Design review of a minibinder against CutA

The starting design was a 90-residue helical minibinder, modelled against the divalent-cation tolerance protein CutA from Euryhalocaulis.

Target sequence: MSEHRLIYSTWPDAEAAEAAARTVIAEKLAGCANILPGAVSVFQWEGKTMRDPECIMLFKTTAGSAETLIRRLAGLHPYDVPALSAIPLDEAASHAPYLAWLDESCGA

Starting design: GAMRELREKVRAIKEAMEAAEKSSDLEAAREVVRLKILAFYLALKDFAKSGEVSPEQAHRAKRKMRELSRKIYKRFRKLEERLGLRPRPQ

Structure prediction before any mutation:
């Protein structure tokens, strides 16, 4: 079982996204967050096809912190039902010193 | 009510931006603005869930805040360029 996670998320506003990222990193729930502005989301809402500018957020964390991180982000997120998807890292193929750094950066 | 509290939060964001433009610690001042923007979104989410703000009002308010946030981003970028804190884009 993987001990490391990438959390994929989409946010409506890069300023709000960075505020949330700084919060969860200060709380040691994630070691790092990437903020990728310039995305466009296409989705159905109340019978309409919607198109909104968004930013993509990538959080790097451990399996031990991931559930708490997701709950914390859901509470900080502007949406009622936000995208918060956990992806296990392939540890054998990943850069081991970086994974060790994540272990040191995260902790309840 | 709800609309009054949301307007007060917008005022607080604008006041924080004005203070940031005069600040010697731009990074700390920008973080204050980010937190106030997030607080607006969270208040709006709560008012929409309670029914104090309609879904249409909530959608419109989120769109307007996104637009304000983009203007604030551009203002900080210009401030950082003037102070030599970021490279000029090519």
């Amino acid at each position: 079982m993987s001990e490391h996670r990438l959390i994929y998320s989409t946010w409506p506003d890069a300023e709000a996204a960075e505020a949330a990222a700084r919060t969860v990193i200060a709380e040691k729930l994630a070691g790092c967050a990437n903020i990728l502005p310039g995305a466009v989301s296409v989705f159905q809402w109340e019978g309409k096809t919607m198109r909104d500018p968004e930013c993509i957020m990538l959080f790097k964390t451990t399996a031990g912190s991931a559930e708490t991180l997701i709950r914390r982000l859901a509470g900080l997120h502007p949406y009622d039902v936000p995208a918060l998807s956990a992806i296990p890292l392939d540890e054998a193929a990943s850069h081991a010193p970086y994974l060790a750094w994540l272990d040191e950066s995260c902790g309840a | 009510g709800a609309m009054r509290e949301l307007r007060e939060k917008v005022r607080a964001i604008k006041e924080a931006m004005e203070a940031a433009e005069k600040s010697s610690d731009l990074e700390a001042a920008r973080e204050v603005v980010r937190l106030k923007i997030l607080a607006f979104y969270l208040a709006l989410k709560d008012f929409a869930k309670s029914g104090e703000v309609s879904p249409e009002q909530a959608h419109r308010a989120k769109r307007k805040m996104r637009e304000l946030s983009r203007k604030i981003y551009k203002r900080f970028r210009k401030l950082e360029e003037r102070l030599g804190l970021r490279p000029r884009p090519q």

The binder's second helix lay across the target's Glu15 to Arg22 helix and reached the stretch from Leu76 to Asp80. Its third helix met the target's loop at Pro12 and Asp13. All structures and outcomes described here were computed predictions about the interface, and none was measured.

Trial 1 put tyrosine in place of Leu35, isoleucine in place of Lys45 and histidine in place of Arg66. The leucine had grazed the target's Ala19 and Thr23, the lysine had hydrogen-bonded to its backbone at Ala74 and His77, and the arginine had done so at Pro12. With these introduced, the binder became a far weaker predicted binder. It had no reliable placement, and the blame could not be divided among the mutations.

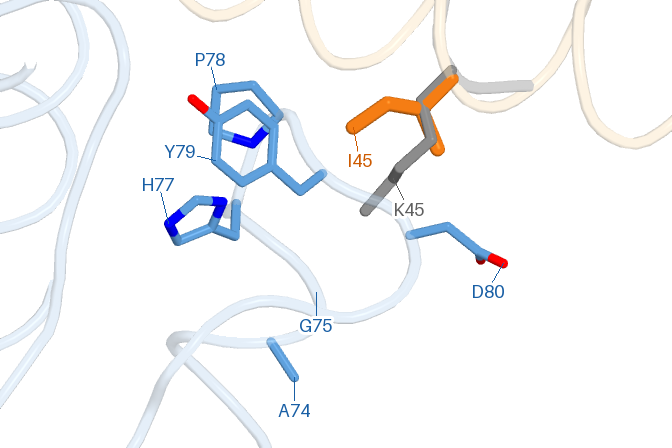
Isoleucine in place of Lys45, overlaid on the earlier pose near Ala74 and His77 to Asp80, with the old side chain gray, the new one orange and target residues blue. These views use one predicted model apiece and draw its polar contacts as dashes; the text goes by what most predictions agree on, which may be fewer bonds.

Trial 2 put alanine in place of Arg34, glutamine in place of Met65 and threonine in place of Ile72. Arg34 had formed salt bridges with the target's Glu15 and Glu18 while lying near its Arg22. Met65 had brushed Asp13, and Ile72 had no steady contact. The starting design was outperformed in the prediction, and this variant became the current lead. Ala34 rested against Glu18 and Ala19, Thr72 reached Glu15, and the binder's Arg30 picked up the bridge to Glu18. Relief of crowding may have helped, but no mutation was isolated.

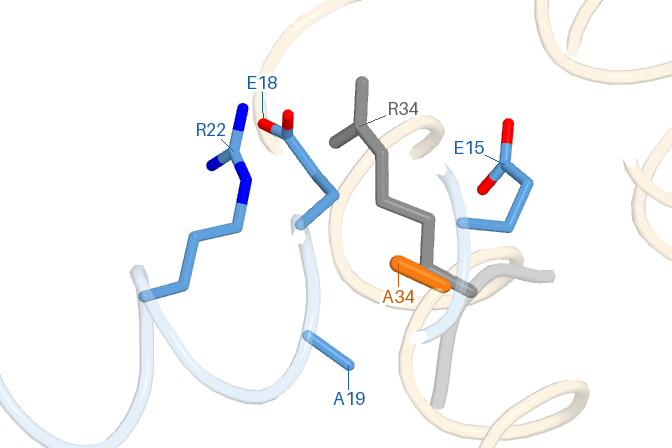
Alanine in place of Arg34, beside the target's Glu15, Glu18, Ala19 and Arg22.

Trial 3 put histidine in place of Ala34, alanine in place of Lys62 and lysine in place of Glu81. Ala34 had lain against the target's Glu18 and Ala19, Lys62 had skimmed Tyr79, and Glu81 had no lasting contact. The mutations severely compromised predicted affinity. No convincing complex formed, possibly because a ring fitted poorly at position 34, though the other changes could have contributed.

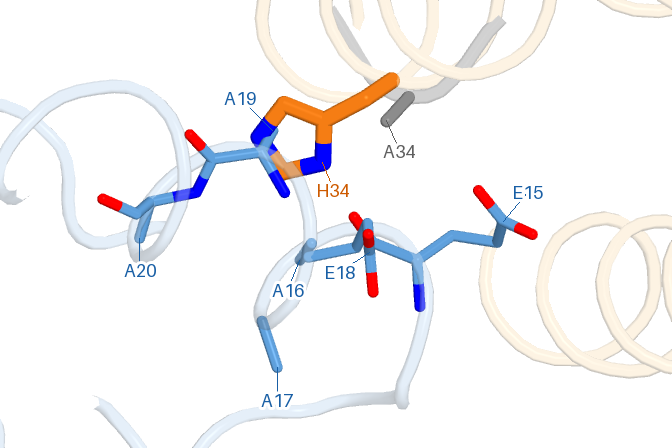
Histidine in place of Ala34, overlaid on the earlier pose along the target's Glu15 to Ala20.

Trial 4 put threonine in place of Ile37, which had packed against the target's Glu15. Under this mutation, computed affinity moved sharply upward, and the variant became the current lead. Thr37 kept that contact, while the binder's Thr72 gained a hydrogen bond to Glu15 and its Tyr73 gained one to Glu18. A smaller, more polar neighbour probably suited the glutamate and let the third helix settle closer.

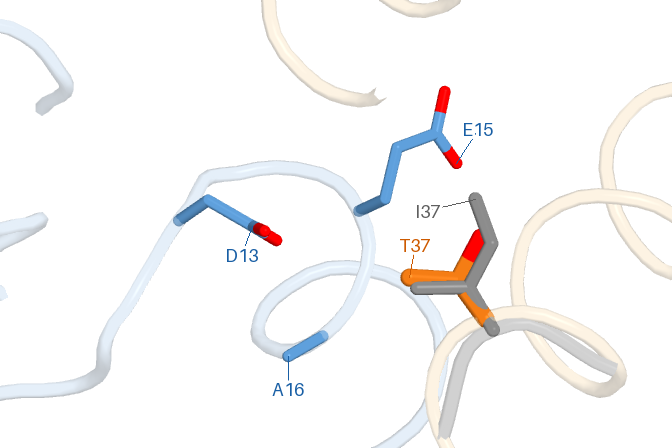
Threonine in place of Ile37, near the target's Asp13, Glu15 and Ala16.

Trial 5 put serine in place of Thr37, at the same contact with the target's Glu15. Once it was introduced, the modelled binding became much weaker. Serine still touched Glu15, but the binder's Thr72 and Tyr73 lost their hydrogen bonds to that residue. Threonine seemed to offer the best balance, smaller than isoleucine yet retaining a methyl group that serine lacks.

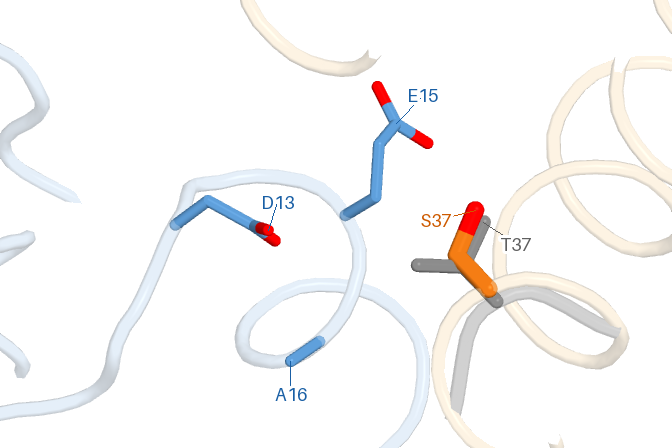
Serine in place of Thr37, near the target's Asp13, Glu15 and Ala16.

Trial 6 put leucine in place of Arg30, which had formed a salt bridge with the target's Glu15 and leaned on Glu18 and Arg22. The current lead remained by far the better predicted binder. The variant could not be placed with confidence, plausibly because leucine offered the two glutamates no countercharge.

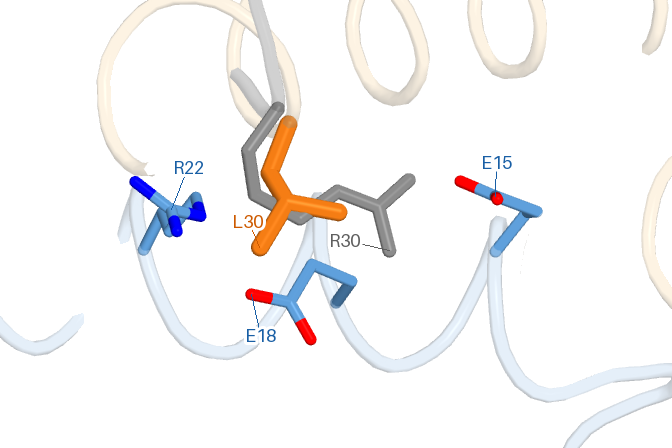
Leucine in place of Arg30, overlaid on the earlier pose by the target's Glu15, Glu18 and Arg22.

Trial 7 put glutamate in place of Lys45, which had hydrogen-bonded to the target's backbone at His77 and Tyr79 and lain against Pro78. The mutation cut expected affinity heavily. The pose became uncertain. Backbone carbonyls need a hydrogen-bond donor, which neither glutamate nor the earlier isoleucine could supply, and the nearby Asp80 probably repelled the acid too.

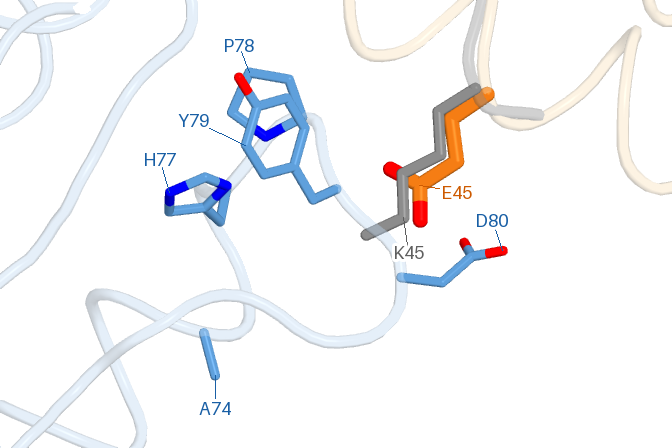
Glutamate in place of Lys45, overlaid on the earlier pose near the target's Ala74 and His77 to Asp80.

Trial 8 put glutamine in place of Ala34, which had sat against the target's Glu18 and Ala19. Predicted affinity moved steeply downward. As with the histidine variant, no dependable pose emerged. Space here was probably tight, and the original arginine may have offset its bulk with salt bridges.

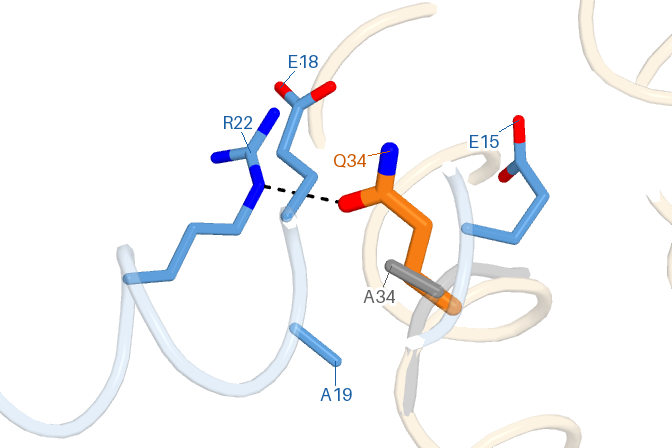
Glutamine in place of Ala34, beside the target's Glu15, Glu18, Ala19 and Arg22.

Trial 9 put histidine in place of Tyr73, which had covered the target's Ala14, Glu15 and Glu18 and hydrogen-bonded with both glutamates, through backbone in the case of Glu15. The binder became much weaker in the model. Its position was left unresolved, perhaps because the smaller ring lacked tyrosine's reach and packing surface.

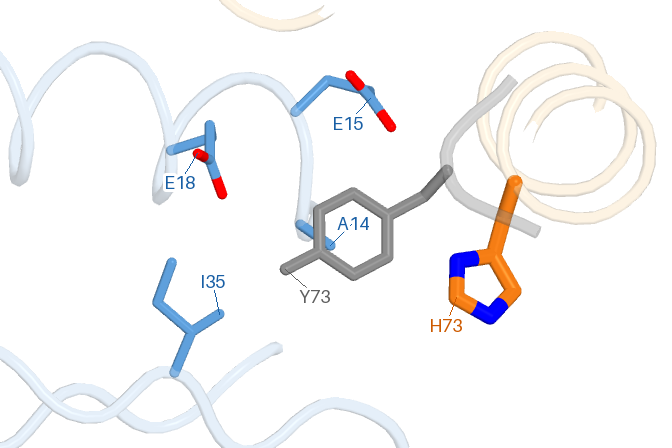
Histidine in place of Tyr73, near the target's Ala14, Glu15, Glu18 and Ile35.

Trial 10 put methionine in place of Tyr73, at those same contacts. The current lead was the better predicted binder by a wide margin. Again no trustworthy pose appeared, suggesting that neither a flexible hydrophobic chain nor a small ring could stand in for tyrosine's broad ring and hydroxyl.

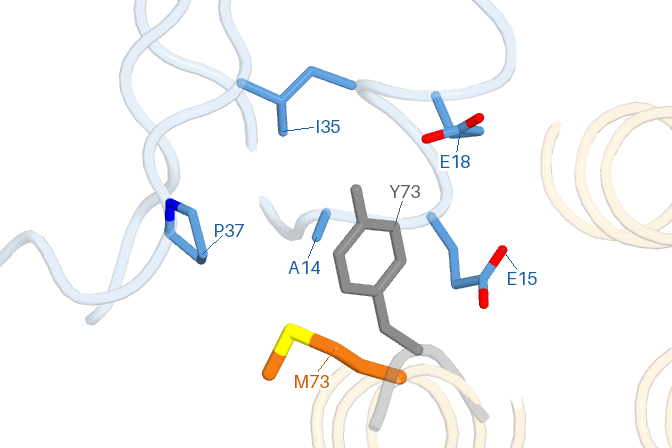
Methionine in place of Tyr73, overlaid on the earlier pose near the target's Ala14, Glu15, Glu18 and Ile35.

Trial 11 put isoleucine in place of Glu31, which had lain against the target's Arg22. The mutation greatly compromised computed affinity. Isoleucine still touched Arg22, but the binder's Thr72 lost its hydrogen bond to Glu15 and its Tyr73 let go of Glu18. Removing an acid beside the arginine was a plausible cause, although the current lead had shown no salt bridge there.

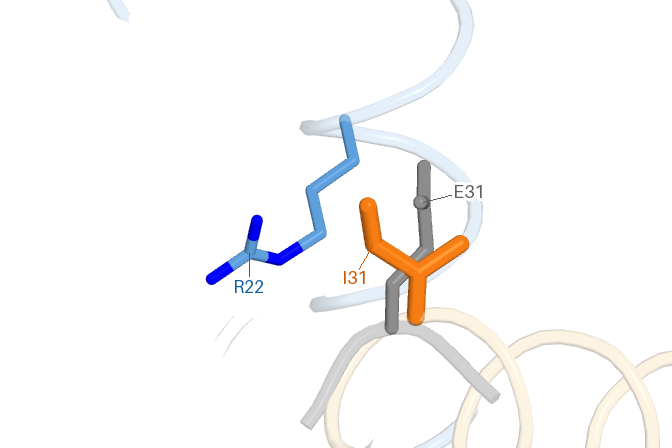
Isoleucine in place of Glu31, next to the target's Arg22.

Trial 12 put arginine in place of Thr37, aspartate in place of Tyr41 and alanine in place of Tyr73. Thr37 and Tyr73 had both touched the target's Glu15, while Tyr41 had spanned Pro12, Asp13, Ala16 and Pro78 and hydrogen-bonded to Asp13. Under these mutations, modelled affinity fell a long way. No credible complex remained. Two rings were gone and an acid had arrived near Asp13, so several causes were possible.

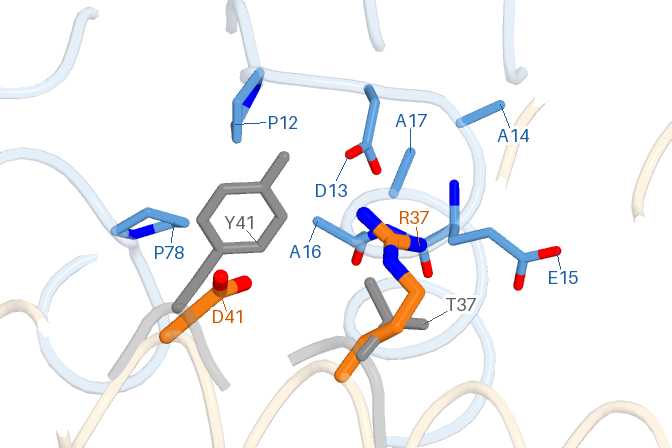
Aspartate in place of Tyr41 and arginine in place of Thr37, overlaid on the earlier pose by the target's Pro12 to Ala17 and Pro78.

Trial 13 put phenylalanine in place of Leu38, which had nestled among the target's Ala19, Leu76 and Pro78. With it in place, predicted binding became far weaker. The variant found no settled pose, probably because this hydrophobic patch could not accommodate a rigid, larger ring.

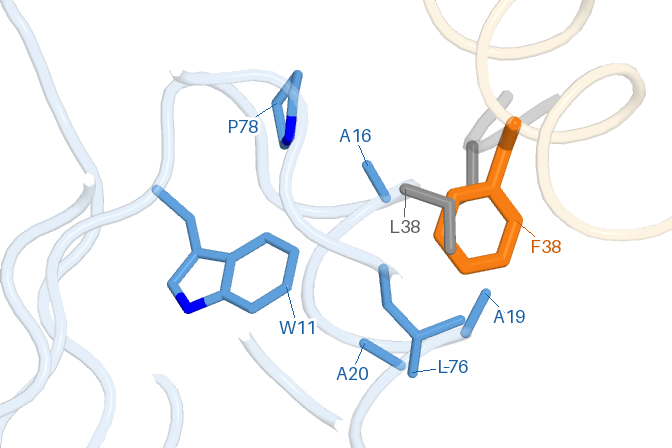
Phenylalanine in place of Leu38, among the target's Ala16, Ala19, Leu76 and Pro78.

Trial 14 put tyrosine in place of Glu31, the neighbour of the target's Arg22. The current lead stayed far ahead in predicted binding. The variant's placement was unreliable. Together with the isoleucine result, this suggested that negative charge mattered more here than packing surface.

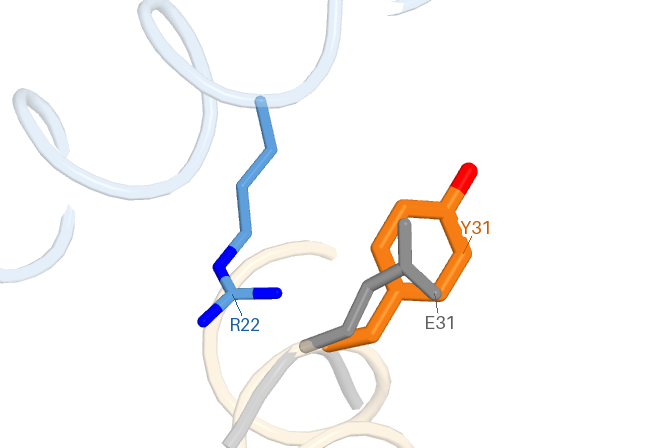
Tyrosine in place of Glu31, overlaid on the earlier pose next to the target's Arg22.

Trial 15 put glutamine in place of Arg66, which had hydrogen-bonded to the target's backbone at Pro12. The mutation boosted predicted affinity, and the variant became the current lead. Gln66 bonded to the backbone of both Pro12 and Pro53, and the binder's Lys62 gained a salt bridge with Asp52 and a hydrogen bond to Tyr79. The shorter, neutral amide probably fitted between the prolines better and made way for the lysine.

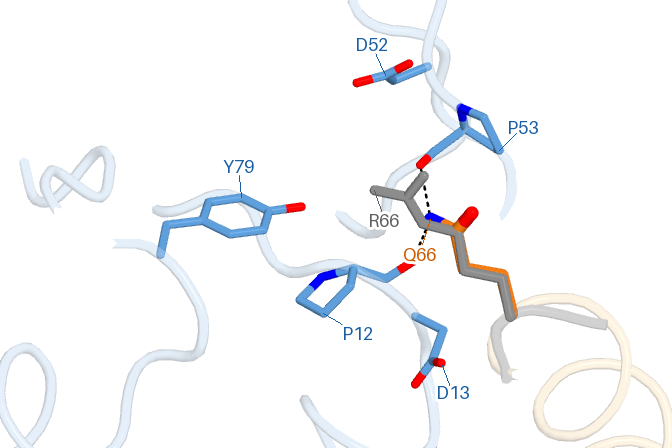
Glutamine in place of Arg66, among the target's Pro12, Asp13, Asp52, Pro53 and Tyr79.

Trial 16 put asparagine in place of Pro89, a tail residue with no steady target contact. Computed affinity hardly moved, and the current lead was kept. Asn89 made no regular contact either, while the binder's Gln90 lost its hold on the target's Lys60 and Trp101, which implied that the tail contributed little.

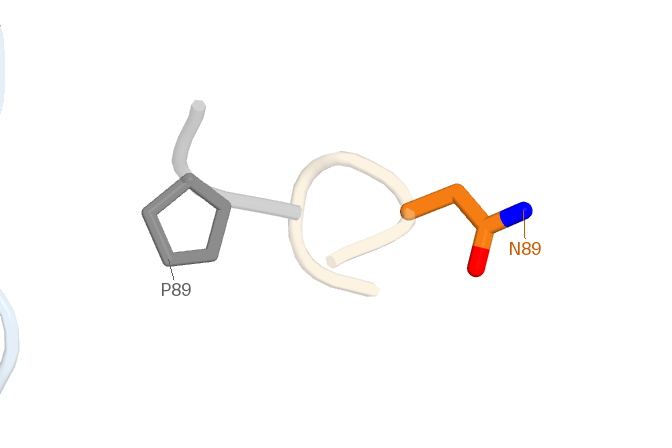
Asparagine in place of Pro89, with the old binder overlaid on the new pose and no target residue close enough to draw.

Trial 17 put glutamine in place of Leu42, alanine in place of Ser69 and isoleucine in place of Thr72. Leu42 had grazed the target's Gly75 to Pro78, Ser69 had hydrogen-bonded to Asp13, and Thr72 by then only brushed Glu15. The binder became a far weaker one in the prediction. Gln42 bonded to the backbone of Leu76, and Ala69 and Ile72 both touched Glu15, but the serine's hydrogen bond was gone and the binder's Leu38 left Pro78. Either loss might have mattered, and the mutations were not tested separately.

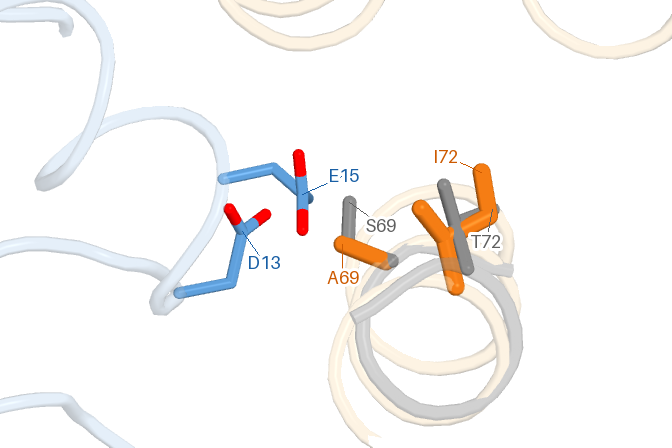
Alanine in place of Ser69 and isoleucine in place of Thr72, by the target's Asp13 and Glu15.

The best design overall came from trial 15 and carried Ala34, Thr37, Gln65, Gln66 and Thr72. It was predicted to bind far better than the start, with a confidently modelled interface.

Final design: GAMRELREKVRAIKEAMEAAEKSSDLEAAREVVALKTLAFYLALKDFAKSGEVSPEQAHRAKRKQQELSRKTYKRFRKLEERLGLRPRPQ

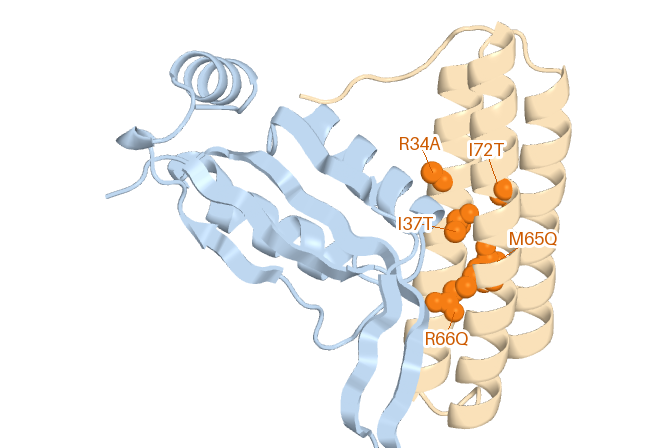
The final complex, with the target pale blue, the binder pale orange and the side chains that differ from the start as orange spheres.

Along the target's Glu15 to Arg22 helix, the predictions favored a binder with arginine at 30, glutamate at 31, alanine at 34, threonine at 37 and tyrosine at 73. Toward the target's Leu76 to Asp80, they favored leucine at 38 for the hydrophobic patch and lysine at 45 for the backbone carbonyls. Near the target's Pro12 and Pro53, they favored glutamine at 66, with Lys62 reaching Asp52. The binder's Tyr41 and Ser69 both bonded to the target's Asp13 and looked worth keeping, though they were only changed in combinations. The predictions argued against added bulk at 34 or 38, anything larger or smaller than threonine among those tried at 37, replacing Tyr73, and removing or reversing the charges at 30, 31 and 45.